# Substitutions in a nanobody against a Cytophagales phosphohistidine phosphatase

Target, a phosphohistidine phosphatase from Cytophagales: MKTLYLMRHAKSSWSFDDLSDEQRPLNERGRTDAPRMGQALAERNIKLDLLLASTAVRSLTTAALVAKELEYQHDKIVVRPDIYHADPMTLLRVVRESPDEAQSVLLVGHNPGITELANLLSPSPLSEEMPTAAIVCLHFQVERWAEADTQNAEFYFFDCPRDSN

Starting nanobody, numbered sequentially along the chain: QVQLVESGGGLVQAGGSLRLSCAASGSISSLNIMGWYRQAPGKERELVAAITSSGGTLYADSVKGRFTISRDNAKNTVYLQMNSLKPEDTAVYYCNFENFIIRGGYASVYFYWGKGTPVTVSS

Folding the sequences together gives this model.
């Protein structure tokens, strides 16, 4: 069984940055939410084998804060530039390219693609976009990541920050 | 691997100005974020302002138009110019440094904090 955690990066500033989107940092809410979501995963006693992030500062920072709470090795976050604002089929390809020795993968991605992938892999699609820092957990009854697709995905849980939506 | 030296705090009357500075030294990557958080008594630490190594800025709504963050990349020093100070700006101000090291397809993100600089704004 392979386990996939799809996470939208935590809240970043959208107000009035004059730099590239890729450089936008997490805001205060995002810096609070990301470690809280990491703690929520730790309380589920999950072991994370692989953590994937885009080149965006907000994705890398979210991944690092979650990694700390899961005691995932802080210098083993895998950077995949093709996660950055990827469409859902590109995200699925990234997942399918995961090493088969990894039984659990967390991918920190971006809307709308991360929500669209979660909906493609879930029998009951989300009614709205995934909130920042939200996590969808999916199981695949497969031997290899390359076998993961829409027909063998099983929804397990959804979790998100609970404070002042 | 990164050391932070803060300066510039103190006591000032409402409407006055202060300039904070924070110098970073050590293993500094080309991708980093510097800035300040503040913590008033009985409150949680909150973001005040941040600036990326590329010059992008972020401000808390409560300080926009009054505070200006800037940096000198040659000295790895960040400055916070605080104008039109109000009693509610009274807090301990902490320099923050976030270092992003990307090597061989892997990333490490390190978070460093200064010891804090008290700022008191009297009415």
């Amino acid at each position: 069984m392979k386990t996939l955690y799809l996470m939208r990066h935590a809240k970043s500033s959208w107000s009035f940055d004059d730099l590239s989107d890729e450089q936008r940092p997490l805001n205060e809410r995002g810096r609070t939410d990301a470690p809280r979501m990491g703690q929520a995963l730790a309380e589920r006693n999950i072991k994370l084998d692989l953590l994937l992030a885009s080149t965006a500062v907000r994705s890398l920072t979210t991944a690092a804060l979650v990694a700390k709470e899961l005691e995932y090795q802080h210098d083993k976050i895998v950077v995949r530039p093709d996660i950055y604002h990827a469409d859902p089929m590109t995200l699925l390809r990234v997942v399918r390219e995961s090493p088969d020795e990894a039984q659990s993968v967390l991918l920190v991605g971006h809307n709308p693609g991360i929500t669209e992938l979660a909906n493609l892999l879930s029998p009951s699609p989300l009614s709205e976009e995934m909130p920042t820092a939200a996590i969808v957990c999916l199981h695949f009854q497969v031997e290899r990541w390359a076998e993961a697709d829409t027909q063998n995905a099983e929804f397990y849980f959804f979790d998100c920050p609970r404070d002042s939506n | 691997q990164v050391q932070l030296v803060e300066s510039g705090g103190g006591l000032v009357q409402a409407g006055g100005s202060l300039r904070l500075s924070c110098a970073a030294s050590g293993s500094i990557s080309s991708l980093n974020i510097m800035g300040w958080y503040r913590q008033a008594p009985g409150k949680e630490r909150e973001l005040v302002a941040a600036i990326t190594s590329s010059g992008g800025t972020l401000y808390a709504d409560s300080v926009k138009g009054r505070f200006t963050i800037s940096r000198d990349n040659a000295k790895n020093t960040v400055y916070l110019q605080m104008n039109s100070l109000k009693p509610e700006d009274t807090a301990v101000y902490y320099c923050n440094f976030e270092n992003f090291i990307i090597r061989g397809g892997y990333a490490s993100v390190y978070f460093y904090w200064g010891k804090g600089t008290p700022v008191t704004v009297s009415s």

All structures, and every judgment of whether a change strengthened, weakened or maintained binding, came from computation rather than measurement.

## p.Glu98Asn

The p.Glu98Asn variant ranked far lower than the starting design, which was the first template. In CDR3, Glu98 had formed a salt bridge with Arg31 on a target helix. With neutral asparagine, the nanobody could not be placed reliably, suggesting that the charge pair anchored it.

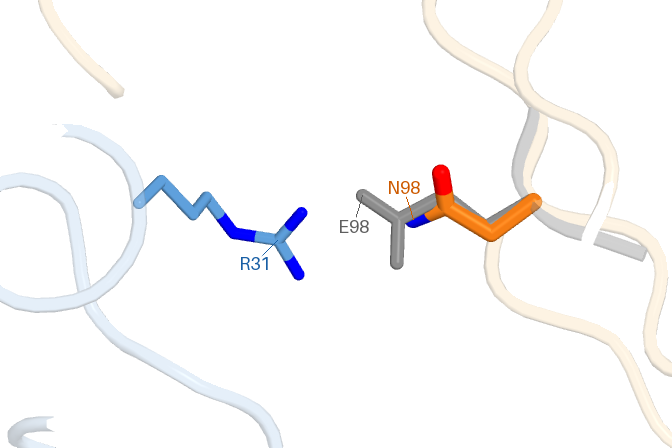
Binder p.Glu98Asn is overlaid on the template's pose near target Arg31, with the old side chain gray, the new one orange and target residues blue. In every panel, a dashed line is a polar contact in that particular model; the text follows the consensus of the predictions, so the two can differ.

## p.Phe100Asn

Predicted binding was weaker with p.Phe100Asn. The CDR3 phenylalanine had rested against the target's helical Val57 and Leu60, whereas asparagine only grazed Val57 and Thr61. New contacts elsewhere did not compensate, probably because a small amide covered this hydrophobic patch poorly.

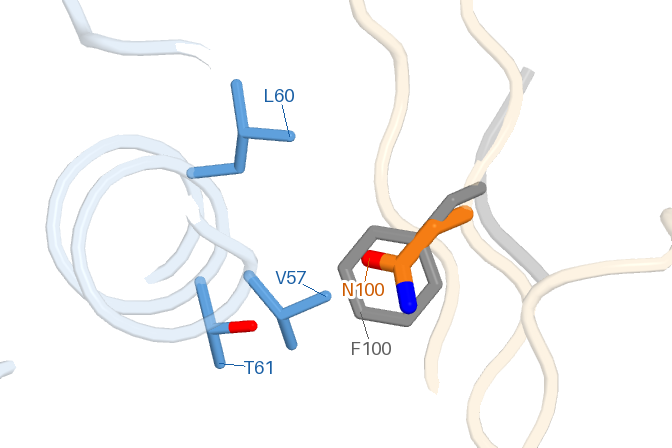
Binder p.Phe100Asn is shown with target Val57, Leu60 and Thr61.

## p.Tyr106Ser + p.Ala107Ser

Together, p.Tyr106Ser + p.Ala107Ser weakened the modelled interaction. In CDR3, Tyr106 had lain against target Lys76 and Val78, which serine no longer reached. Ser107 touched target Leu60, but the backbone hydrogen bonds from binder positions 107 and 105 to target Ile77 and Val79 disappeared. Either substitution could have loosened this pairing with the target's strand.

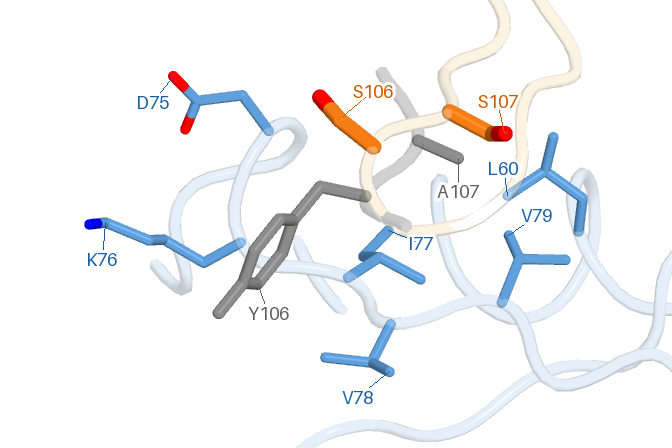
Binder p.Tyr106Ser + p.Ala107Ser is shown with target Leu60 and Asp75 through Val79.

## p.Tyr106Arg

The p.Tyr106Arg variant also ranked lower. Arginine merely skimmed the target from Asp75 to Val79, losing tyrosine's close fit against Lys76 and Val78. A flat ring seemed better suited here than a flexible, positive chain beside a lysine.

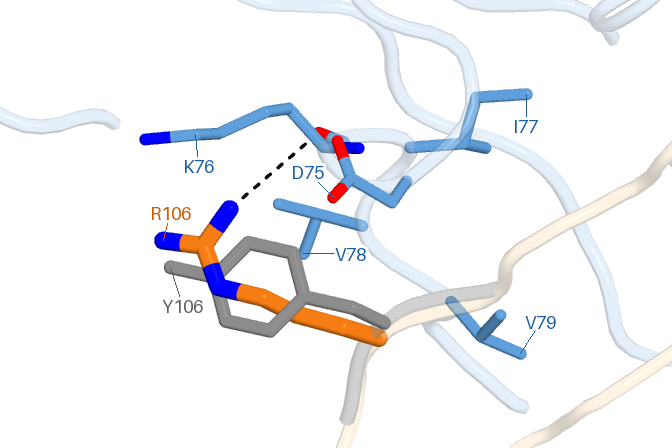
Binder p.Tyr106Arg is shown with target Asp75 through Val79.

## p.Ala107Asn

By the model, p.Ala107Asn made the nanobody far less likely to bind. Ala107 had been hydrogen-bonded to target Ile77, backbone to backbone, and the variant yielded no dependable binding arrangement. Asparagine could in principle make the same bond, so its larger, polar side chain may have fitted poorly.

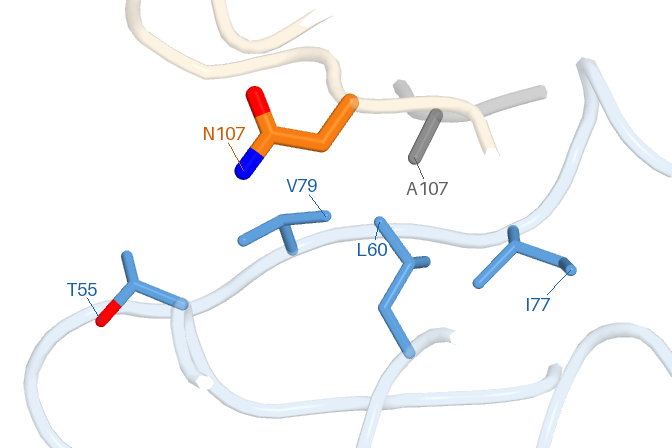
Binder p.Ala107Asn is shown with target Thr55, Leu60, Ile77 and Val79.

## p.Ser108Gly

With p.Ser108Gly, predicted binding was essentially unchanged, and the template was retained. The CDR3 serine had leaned on Asp75 in a target loop, while glycine only brushed His74 and Asp75. Binder Tyr110 also lost its hydrogen bond to target His74, so neither contact appeared essential.

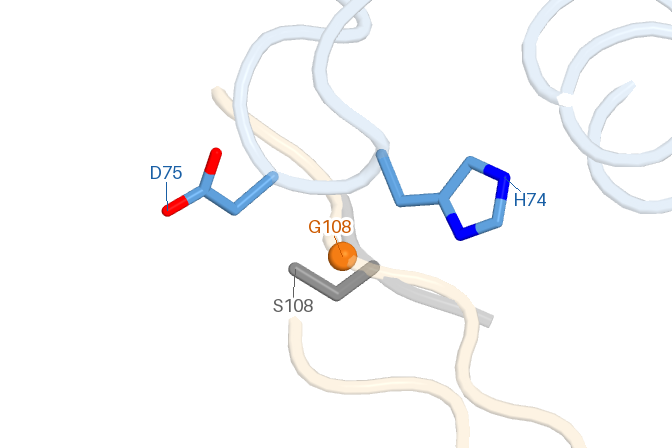
Binder p.Ser108Gly is shown with target His74 and Asp75.

## p.Gly56Met + p.Val109Asn

The combination p.Gly56Met + p.Val109Asn ranked far lower. In CDR2, methionine reached target Arg24 and Pro25, where glycine had hardly met the surface. In CDR3, Val109 had nestled against target Leu60 and Ala64; asparagine still touched Ala64 but engaged Leu60 through a hydrogen bond to its backbone. Losing nonpolar contact was a plausible cost, though this variant alone could not separate the substitutions.

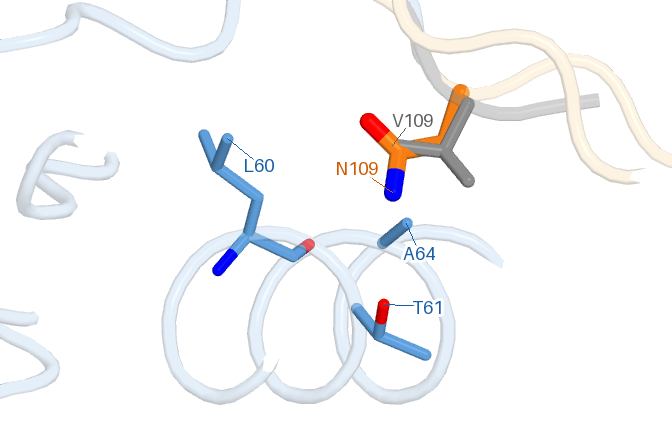
Binder p.Val109Asn is shown with target Leu60, Thr61 and Ala64.

## p.Phe111Tyr

The p.Phe111Tyr substitution was predicted to weaken binding. Phe111 in CDR3 had covered Thr61, Ala64 and Leu65 on a target helix, and tyrosine kept only Thr61 and Leu65. The added hydroxyl may have shifted the ring on this largely nonpolar surface.

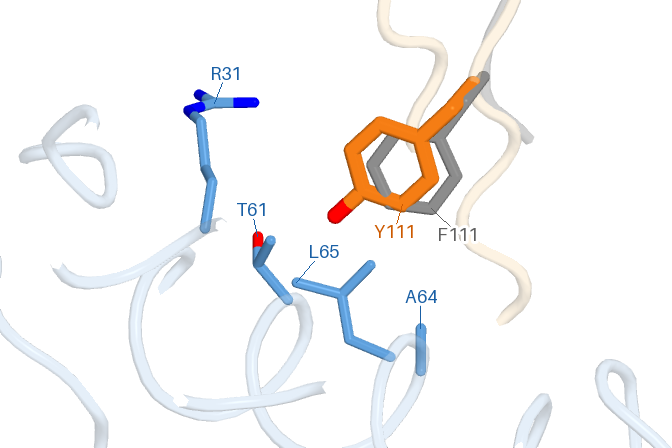
Binder p.Phe111Tyr is shown with target Arg31, Thr61, Ala64 and Leu65.

## p.Phe100Ser + p.Tyr106His

Predicted binding was much weaker with p.Phe100Ser + p.Tyr106His, and the complex could not be modelled reliably. Smaller, polar residues replaced the rings that had met target Val57 and Leu60, and Lys76 and Val78, respectively. Both positions had already proved sensitive, so both changes may have contributed.

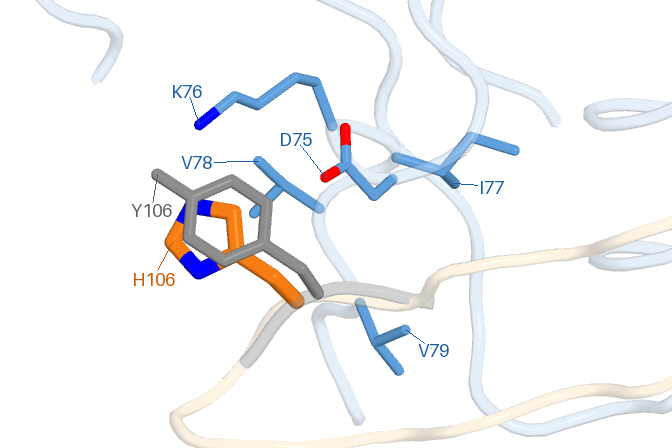
Binder p.Tyr106His is shown with target Asp75 through Val79.

## p.Gly105Arg + p.Val109Gly

The p.Gly105Arg + p.Val109Gly variant fell far below the template in rank, and its placement on the target was uncertain. Gly105 had bonded to the backbone of target Val79, and Val109 had supplied nonpolar contact. Arginine might have distorted CDR3, or glycine left a gap; their effects were not separable.

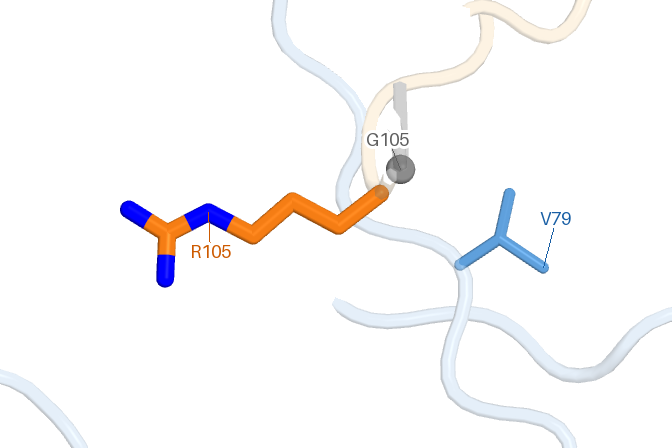
Binder p.Gly105Arg is shown with target Val79.

## p.Ser54Phe

The ranking stayed about level with p.Ser54Phe, which was not adopted. The CDR2 serine had scarcely reached target Leu19 and Gln23, whereas phenylalanine settled against Gln23. A ring against this polar residue apparently added little.

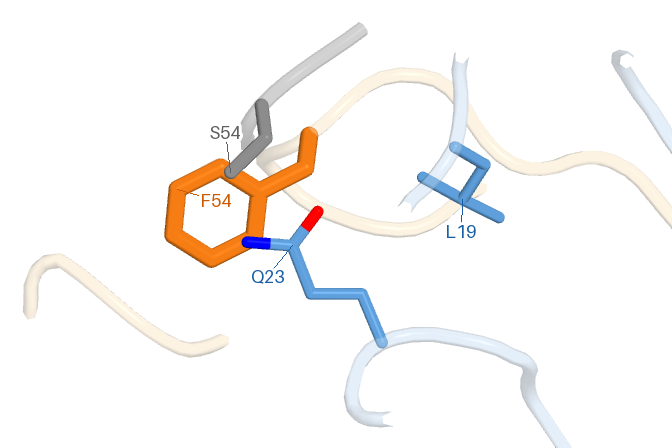
Binder p.Ser54Phe is shown with target Leu19 and Gln23.

## p.Gly56Met

On its own, p.Gly56Met strengthened the modelled interaction and became the template. Glycine had only grazed target Asp18 and Leu19, but methionine reached Ser15, Ser20, Gln23 and Arg24, probably filling unused space. Binder Leu31 gained contact with target Gln23, while binder Val109 lost contact with target Leu60. The result implicated p.Val109Asn in the earlier pair's decline.

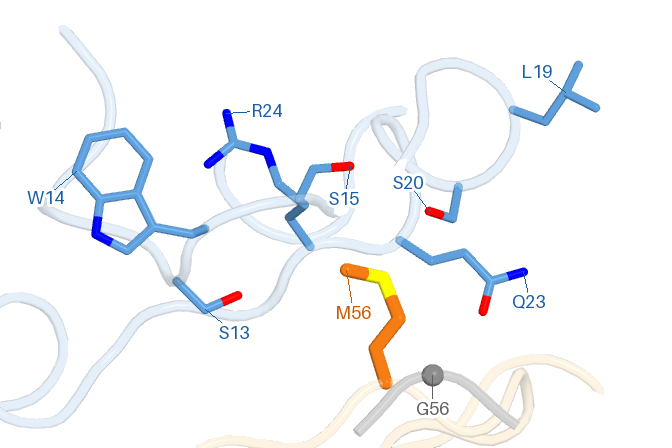
Binder p.Gly56Met is shown with target Ser15, Ser20, Gln23, Arg24 and neighboring residues.

## p.Met56Ala + p.Tyr110Gln

The pair p.Met56Ala + p.Tyr110Gln ranked higher than the Met56 template and replaced it. Alanine traded methionine's contacts for the target's hydrophobic Phe16 and Leu19. In CDR3, Gln110 gave up tyrosine's hydrogen bond and packing with target His74 and found no stable partner.

In the binder's framework, Tyr37 switched its hydrogen bond from target Arg31 to Glu28, and Glu46 no longer sat near that like-charged Glu28. A slight repositioning may have helped, but neither substitution could be credited alone.

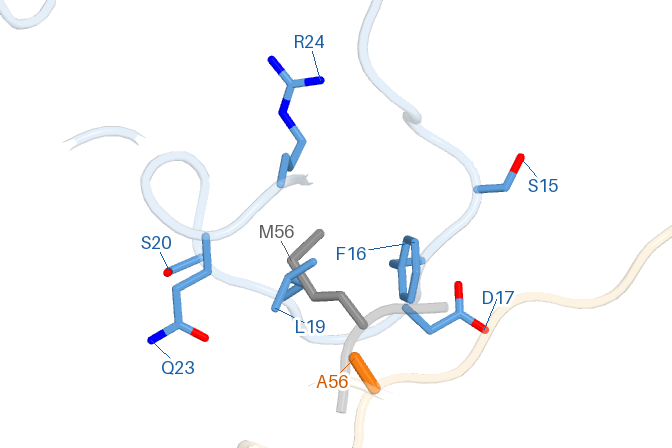
Binder p.Met56Ala is shown with target Ser15, Phe16, Leu19 and neighboring residues.

## p.Val109Thr

Predicted binding dropped sharply with p.Val109Thr. Threonine touched target Ala64 but lost valine's contact with Leu60, and binder Tyr37 lost its hydrogen bond to target Glu28. Because threonine resembles valine in shape, polarity was the likely problem, consistent with the earlier asparagine result.

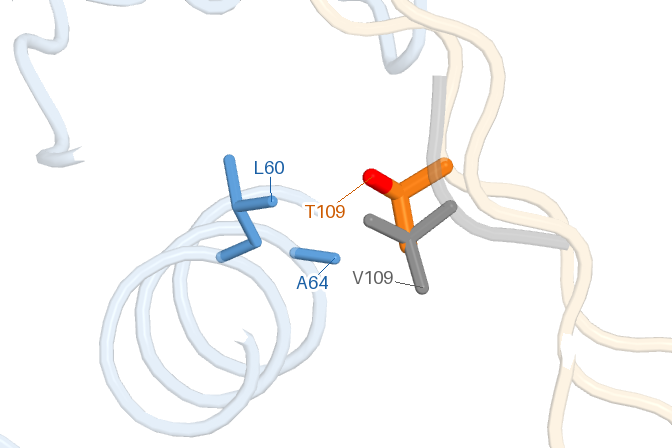
Binder p.Val109Thr is shown with target Leu60 and Ala64.

## p.Leu58Asn

The p.Leu58Asn variant was more likely to bind, by the model, and was carried forward. Like leucine, the CDR2 asparagine lay against Ser15 and Phe16 in a target loop, and binder Ala50 now also met Phe16. That addition may have helped, although the contacts did not fully explain the gain.

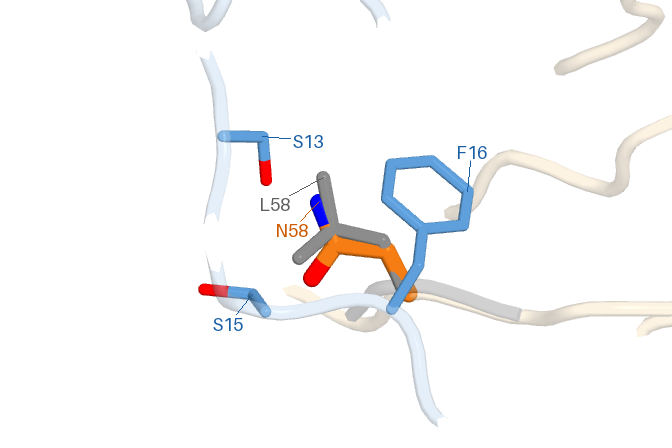
Binder p.Leu58Asn is shown with target Ser13, Ser15 and Phe16.

## p.Ala50Val

The modelled interaction weakened with p.Ala50Val. Both CDR2 residues contacted target Phe16, but with valine present, binder Asn58 lost contact with target Ser15. The branched side chain may have crowded an already snug site.

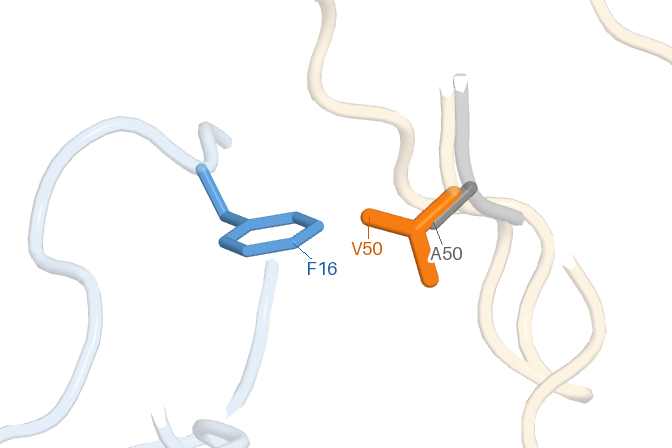
Binder p.Ala50Val is shown with target Phe16.

## p.Leu31His + p.Asn58Asp

The p.Leu31His + p.Asn58Asp variant ranked far lower. In CDR1, histidine kept leucine's contact with target Gln23 but not Val57, and binder Phe100 lost target Leu60. Asp58 still touched target Phe16 and formed hydrogen bonds to Ser13 and Ser15. Lost hydrophobic contact, or a new negative charge on a target loop that already carried aspartates, could have outweighed those bonds.

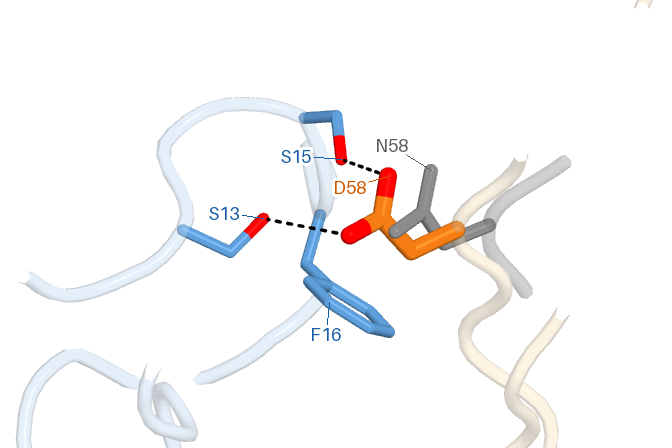
Binder p.Asn58Asp is shown with target Ser13, Ser15 and Phe16.

## What the target wanted from a binder

The best design carried p.Gly56Ala + p.Leu58Asn + p.Tyr110Gln. It ranked far higher than the starting nanobody, and its interface was predicted with confidence.

Final sequence: QVQLVESGGGLVQAGGSLRLSCAASGSISSLNIMGWYRQAPGKERELVAAITSSGATNYADSVKGRFTISRDNAKNTVYLQMNSLKPEDTAVYYCNFENFIIRGGYASVQFYWGKGTPVTVSS

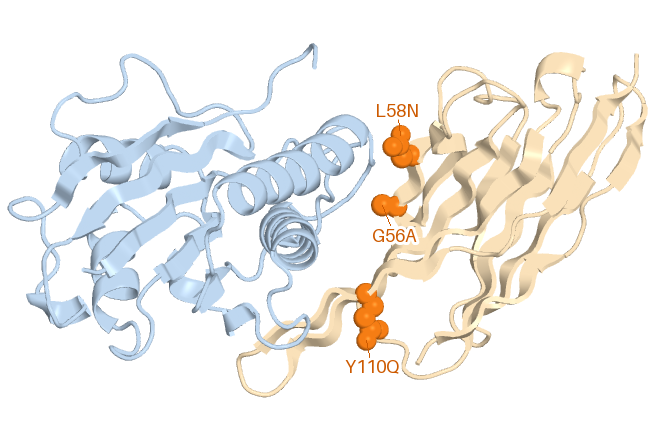
The final complex shows the target in pale blue and the binder in pale orange, with side chains that differ from the start as orange spheres.

The predictions favored keeping the core of CDR3. Binder Glu98 supplied a negative charge for target Arg31, while Phe100, Val109 and Phe111 covered the target helix from Val57 to Leu65 with nonpolar side chains. Small Gly105 and Ala107 paired with the backbone of the target's strand, with aromatic Tyr106 between them.

In CDR2, the favored arrangement around target Phe16 was alanine at binder positions 50 and 56 and neutral asparagine at 58. Methionine at 56 also beat glycine, and alanine surpassed it only in a variant that included Gln110. Binder positions 54, 108 and 110 appeared more forgiving.

The predictions argued against removing the charge at binder position 98, enlarging 50 or 107, putting arginine at 106, or adding polarity at 100, 109 or 111, where even one hydroxyl could be costly. Extra contacts or hydrogen bonds did not by themselves ensure stronger predicted binding.